# A nanobody against a RelE/ParE family toxin

The target is a Verrucomicrobiota toxin of the RelE/ParE family, from a type II toxin-antitoxin system, and the sequence may cover just one domain. The site spans neighbouring strands, helices and loops, where a hydrophobic surface lies among charged side chains.

Target: MGGSPGPRSSTRMSWLLLVRPRVEQDLAEARDWYEAQVPGLGGDFLDEVAKVMELLATDPGRPPFYYRGFRRVLLRRFPYKVFYRVEGERVIVFRVLHGRRDHPRWLHGSHPHV

Starting nanobody: QVQLQESGGGLVQAGGSLRLSCTYSGQISGFVPHGWFRQAPGKERETVATIFLRLGITQYADAVKGRFTISRDNAKDTVYLEMNSLKPEDTAVYYCASPDPSDGYFTPDNWGQGTQVTVSS

All structures and outcomes here are computed predictions about the interface, not measurements. Residues are numbered sequentially along each chain, without an antibody numbering scheme. Each round makes one or more swaps in the template, the best binder so far, and is judged against it.

## CDR3 and CDR2 at the strands and helices

I need a binder at least as good as the template. Does the P108→F variant clear that bar? Yes, it is predicted to surpass it, and it becomes the template.

Neither side chain at this CDR3 position touches the target steadily. Elsewhere, binder F52 and L55 gain packing against target M53, and binder Q59 gains a hydrogen bond to the backbone of target W15. The benefit seems indirect, perhaps because replacing proline lets the loop settle differently.

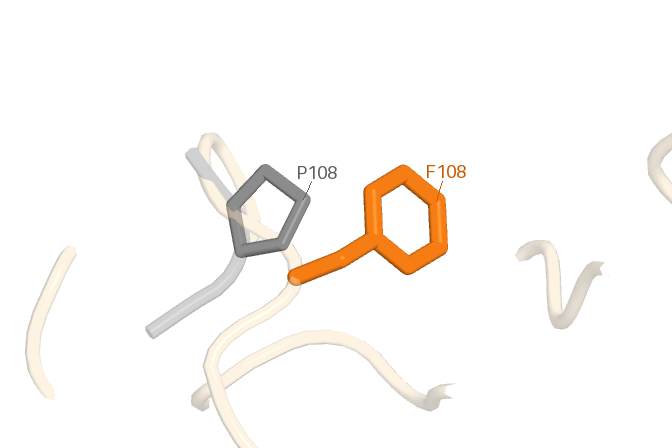
P108→F, with no target residue near enough to draw; close-ups show old side chains in gray, new ones in orange and target residues in blue. Dashes in these pictures mark polar contacts in a single prediction; the discussion ignores those that don't recur across predictions.

If L55→I and F106→V were made, would binding suffer? Yes, it is predicted to, so the template stays.

In CDR2, L55 rests against target L46, A50 and M53, whereas isoleucine only grazes the last two. In CDR3, F106 covers target L18, R20, R90 and I92, but valine reaches only R20. Both swaps shed hydrophobic contact, and either could be responsible.

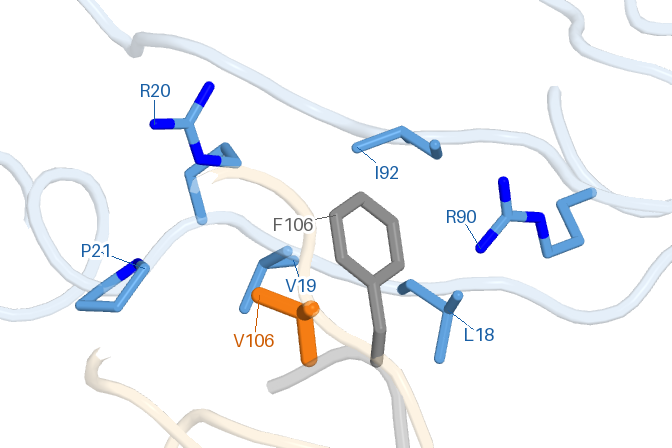
F106→V beside target L18, R20, R90 and I92.

## CDR1 around target E24

True or false: would S29→H with P33→V boost affinity? False; predicted affinity drops sharply, and the pair is discarded.

Histidine loses serine's hydrogen bond to target E24, and valine loses proline's light touch on target L17 and L18. Binder V32 also leaves target V19. Proline restrains the backbone, so its removal may unsettle CDR1, though the two swaps cannot be separated.

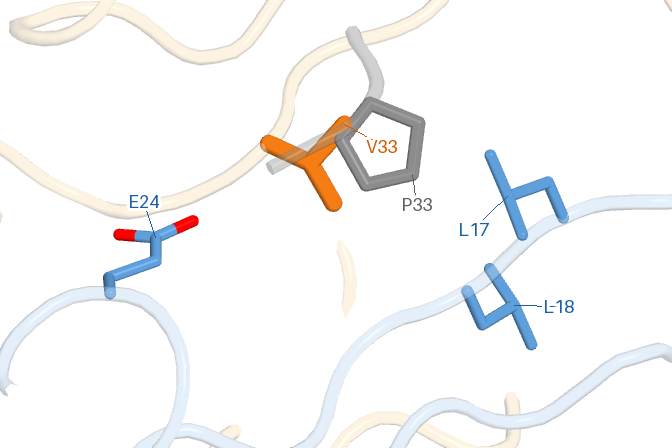
P33→V near target L17, L18 and E24.

Does the variant with S29→A and V32→A bind more tightly than the template? Yes, more tightly in the prediction, and both swaps carry forward.

A29 gives up the hydrogen bond to target E24, and A32 merely brushes target V19, where valine sits snugly. In return, the backbone of binder F31 bonds to E24, and binder Y105 reaches target F94. Smaller side chains may let the loop seat better. The serine's bond is evidently dispensable.

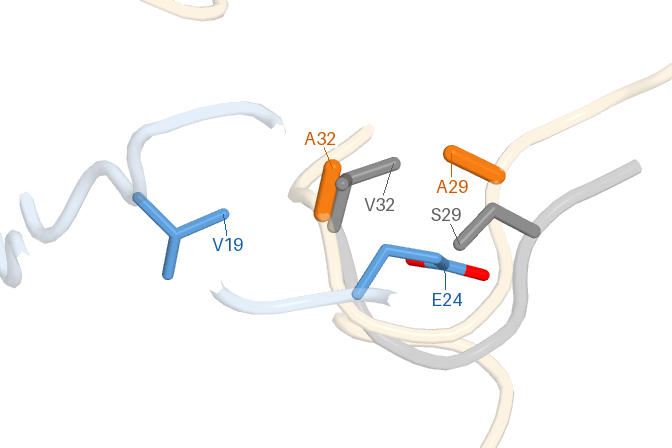
S29→A and V32→A beside target V19 and E24.

## The aromatic residues and their neighbours

Which way does affinity move with F106→Y? Hardly anywhere in the prediction, so phenylalanine stays.

In this template, F106 only skims target L18. Tyrosine lies against target R20 and I92 and hydrogen-bonds to R20. The added contacts do not explain the level result, although partly burying a polar group could offset them.

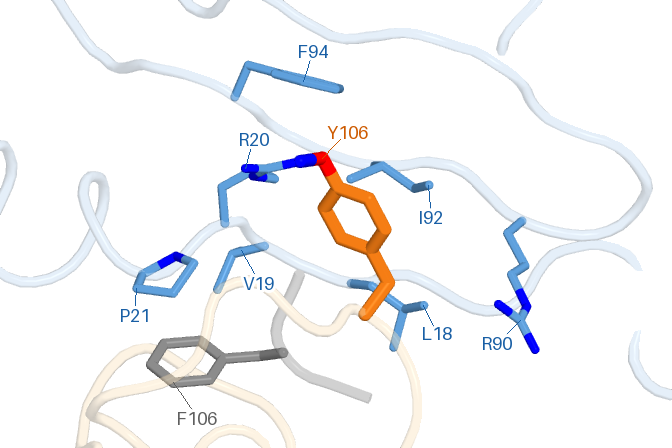
F106→Y among target L18, R20, R90 and I92.

Thinking about T107→D for the binder: is it worth it? Not for binding; little change is expected, and the swap is left out.

This CDR3 threonine has only slight contact with target R90, while aspartate forms a salt bridge with it. The charges suit each other, but pairing them may just repay the cost of shedding their water.

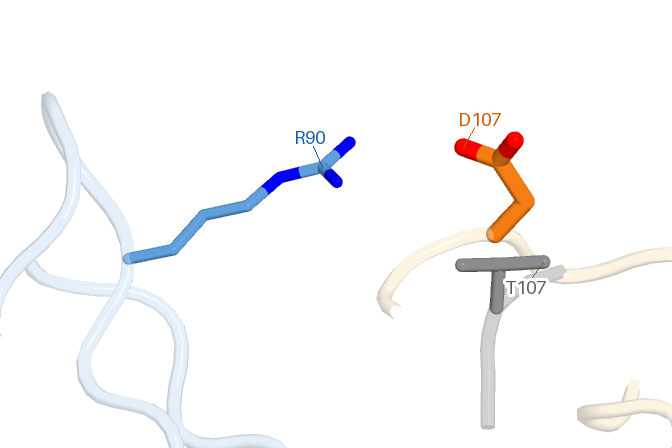
T107→D next to target R90.

Is a variant with Y105→F and F108→Y at least as good as the template? No, it is predicted to fall short, and the template stands.

Y105 lies against target R20, I92 and F94, while phenylalanine keeps only R20. F108 by now rests on target L18, which tyrosine scarcely reaches. Removing one hydroxyl and adding another seems to loosen CDR3 from the strands, though neither swap is tested alone.

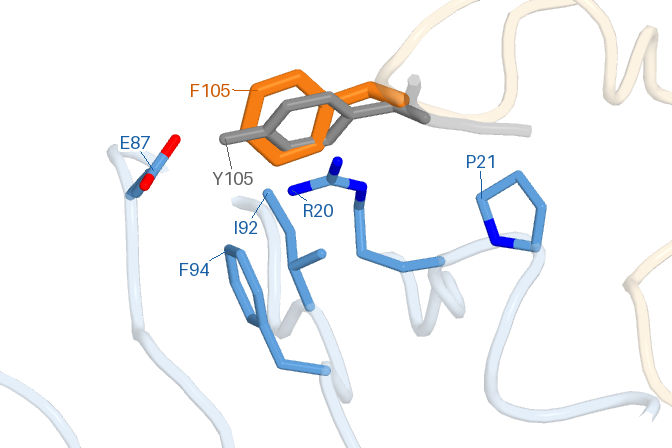
Y105→F near target R20, I92 and F94.

Would binding suffer with F31→W and Y105→W? Yes, heavily according to the prediction, so neither is kept.

In CDR1, F31 fits against target E24, L27, A28 and L46. Tryptophan still bonds to E24, but loses A28 and the bond made through the backbone. W105 leaves target I92 and F94 for V19, P21 and E24, retaining R20. Binder F52 and L55 both lose target M53, suggesting that the extra bulk pushes other contacts apart.

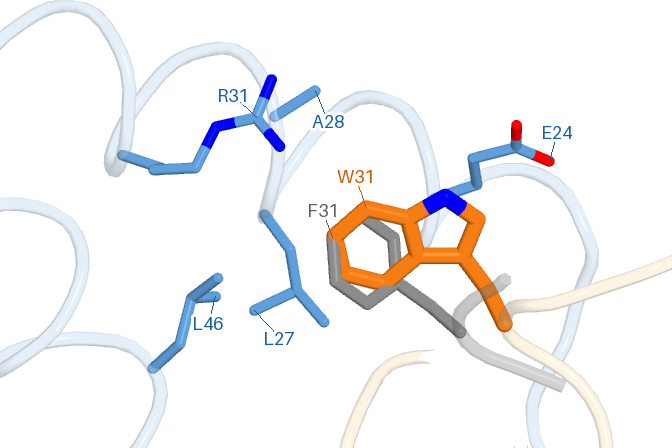
F31→W against target E24, L27, A28 and L46.

## CDR2 and CDR1 along the strand edge and helices

True or false: would Q59→V raise affinity? False; computed affinity falls steeply, and glutamine stays.

This CDR2 glutamine hydrogen-bonds to the backbone of target W15 and L17, which a valine side chain cannot do. Valine instead settles against target L17, M53 and E54. The whole binder shifts, and its F31 loses target L27, A28 and L46. Glutamine's bonds probably hold the nanobody in register.

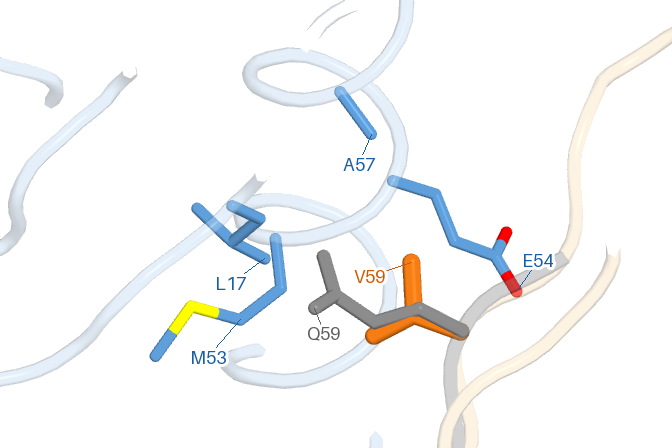
Q59→V near target L17, M53, E54 and A57, with the old binder laid onto the new pose.

Does the variant with Q59→R and G104→P bind more tightly? No, it is modelled as binding far less tightly and is set aside.

Arginine trades the bonds to target W15 and L17 for packing and a backbone bond at target A57. In CDR3, proline keeps glycine's backbone bond to target R20, though binder Y105 loses target F94. Given the previous round, losing glutamine is a plausible cause, but proline may contribute.

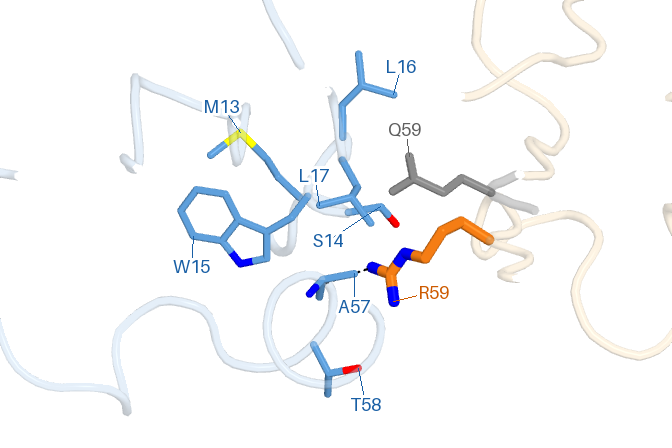
Q59→R near target W15, L17 and A57.

In which direction do G30→E and F52→I move affinity? Downward, the prediction says, so the template is unchanged.

In CDR1, the backbone of G30 bonds to target E24. Glutamate loses that bond and brings a like charge nearby. In CDR2, the F52 ring spans target L17, V19 and M53, while isoleucine reaches only L17. Repulsion, poorer hydrophobic coverage or both could explain the decline.

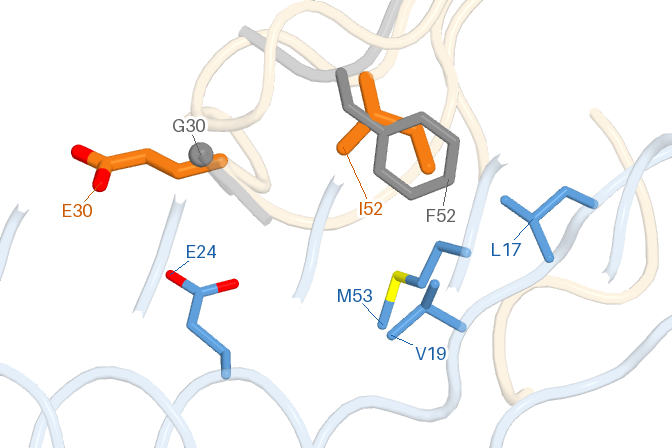
G30→E and F52→I near target L17, V19, E24 and M53.

Are F31→P and L55→V worth making? Probably not; the pair is predicted to do far worse and is dropped.

F31 and L55 together cover the helical surface, including target L27, A28, L46 and M53. The variant cannot be placed reliably on the target, so its contacts are unknown. Both replacements are smaller, and proline also lacks the backbone NH that can donate a bond to target E24.

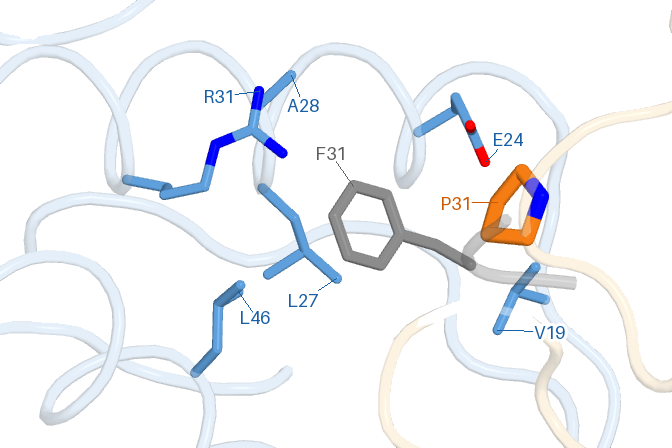
F31→P near target E24, L27, A28 and L46, with the variant laid onto the earlier pose.

## The loops across the binding face

Does a variant with F106→M and T107→S at least match the template? Yes, it is predicted to beat it and takes its place.

Where F106 only skims target L18, methionine nestles against target L18, R20 and I92 and makes a backbone hydrogen bond with target R90. Serine gives up threonine's faint touch on R90. Binder D103 gains a backbone bond with target R20, while binder Y105 gains target V19 and P21 and loses F94. A flexible hydrophobic chain may fit here better than a ring, though serine could also help by making room.

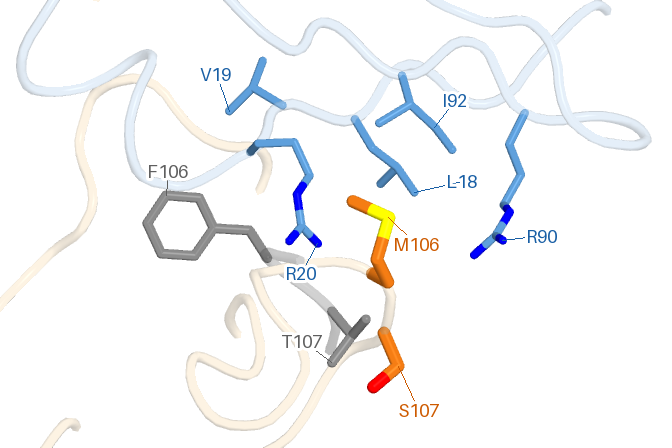
F106→M and T107→S near target L18, R20, R90 and I92, with the old binder laid onto the new pose.

If A32→L and L55→P were made, would binding suffer? Yes, a large loss is predicted, and neither carries forward.

Leucine presses on target V19 and E24, which alanine only brushes. P55 leaves target L46 and lies against A50, M53 and E54. The binder shifts, and its F31 loses packing with target E24 and A28. Crowding in CDR1 or a distorted CDR2 could be the cause.

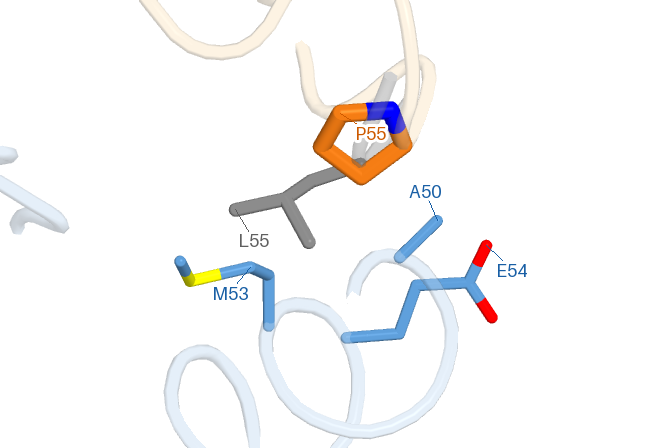
L55→P beside target A50, M53 and E54, with the old binder laid onto the new pose.

True or false: would T50→V with T58→H improve affinity? False; expected affinity is much lower, so both threonines stay.

Before and after, these CDR2 positions make only glancing contact, 50 with target L16 and 58 with target E54. That does not explain the drop. The damage may be indirect, since binder F31 loses target A28 and its backbone bond to E24, and binder F52 loses target M53.

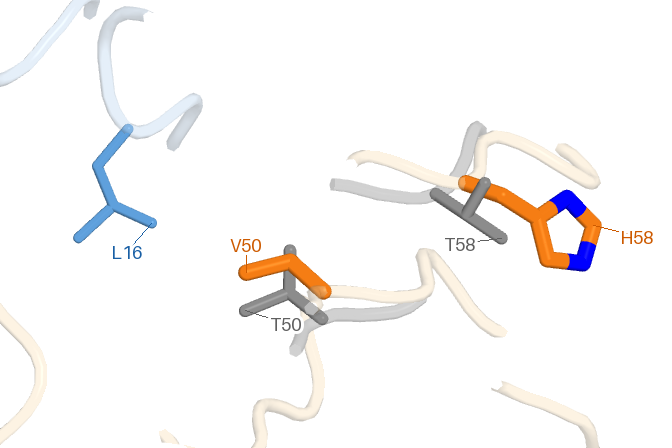
T50→V and T58→H, with target L16.

Does the variant with A29→T and D103→S bind more tightly than the template? No, less tightly in the prediction, and the template holds.

Threonine hydrogen-bonds to target E24, which alanine only grazes, but binder F31 loses its own backbone bond there. In CDR3, serine loses the backbone bond that D103 makes with target R20. Position 29 may compete with F31 for E24, although the CDR3 swap could equally be responsible.

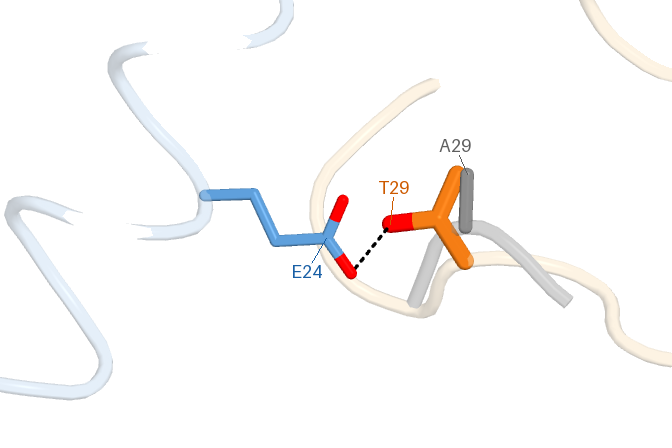
A29→T beside target E24.

## The whole interface

The best design carries S29→A, V32→A, F106→M, T107→S and P108→F. It is predicted to bind far better than the starting nanobody, with a confidently modelled interface.

Final nanobody: QVQLQESGGGLVQAGGSLRLSCTYSGQIAGFAPHGWFRQAPGKERETVATIFLRLGITQYADAVKGRFTISRDNAKDTVYLEMNSLKPEDTAVYYCASPDPSDGYMSFDNWGQGTQVTVSS

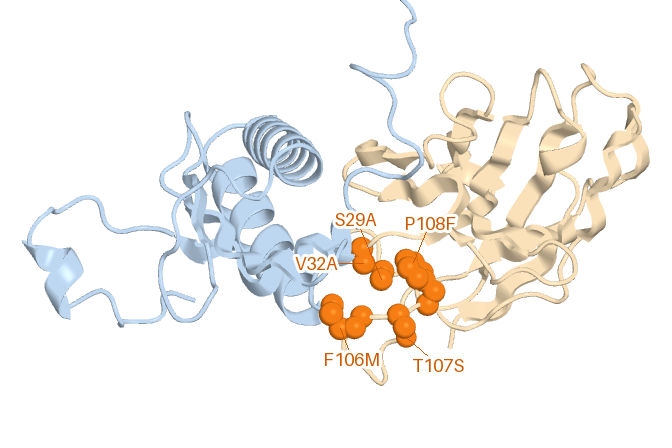
The final complex, with the target pale blue, the binder pale orange and the side chains that differ from the start as orange spheres.

What does this target want from a binder? The predictions favor well-fitted hydrophobic side chains: binder F31 and L55 on the helices, and F52 and I57 spanning target L17 and M53. In CDR3, they favor tyrosine at 105, flexible methionine at 106 against target L18, R20 and I92, and phenylalanine at 108.

Among polar contacts, they favor binder Q59 bonding to the backbone of target W15 and L17, along with backbone bonds from binder F31 to target E24 and from binder D103 and G104 to target R20. Small residues at binder 29 and 32 accompany the better CDR1 fit.

The predictions argue most directly against replacing Q59 with valine. Paired swaps also suggest avoiding tryptophan at 31 and 105, proline at 31 and 55, and changes to P33, F52, T50 or T58. An added hydrogen bond or salt bridge, as with Y106 or D107, brings no predicted gain by itself.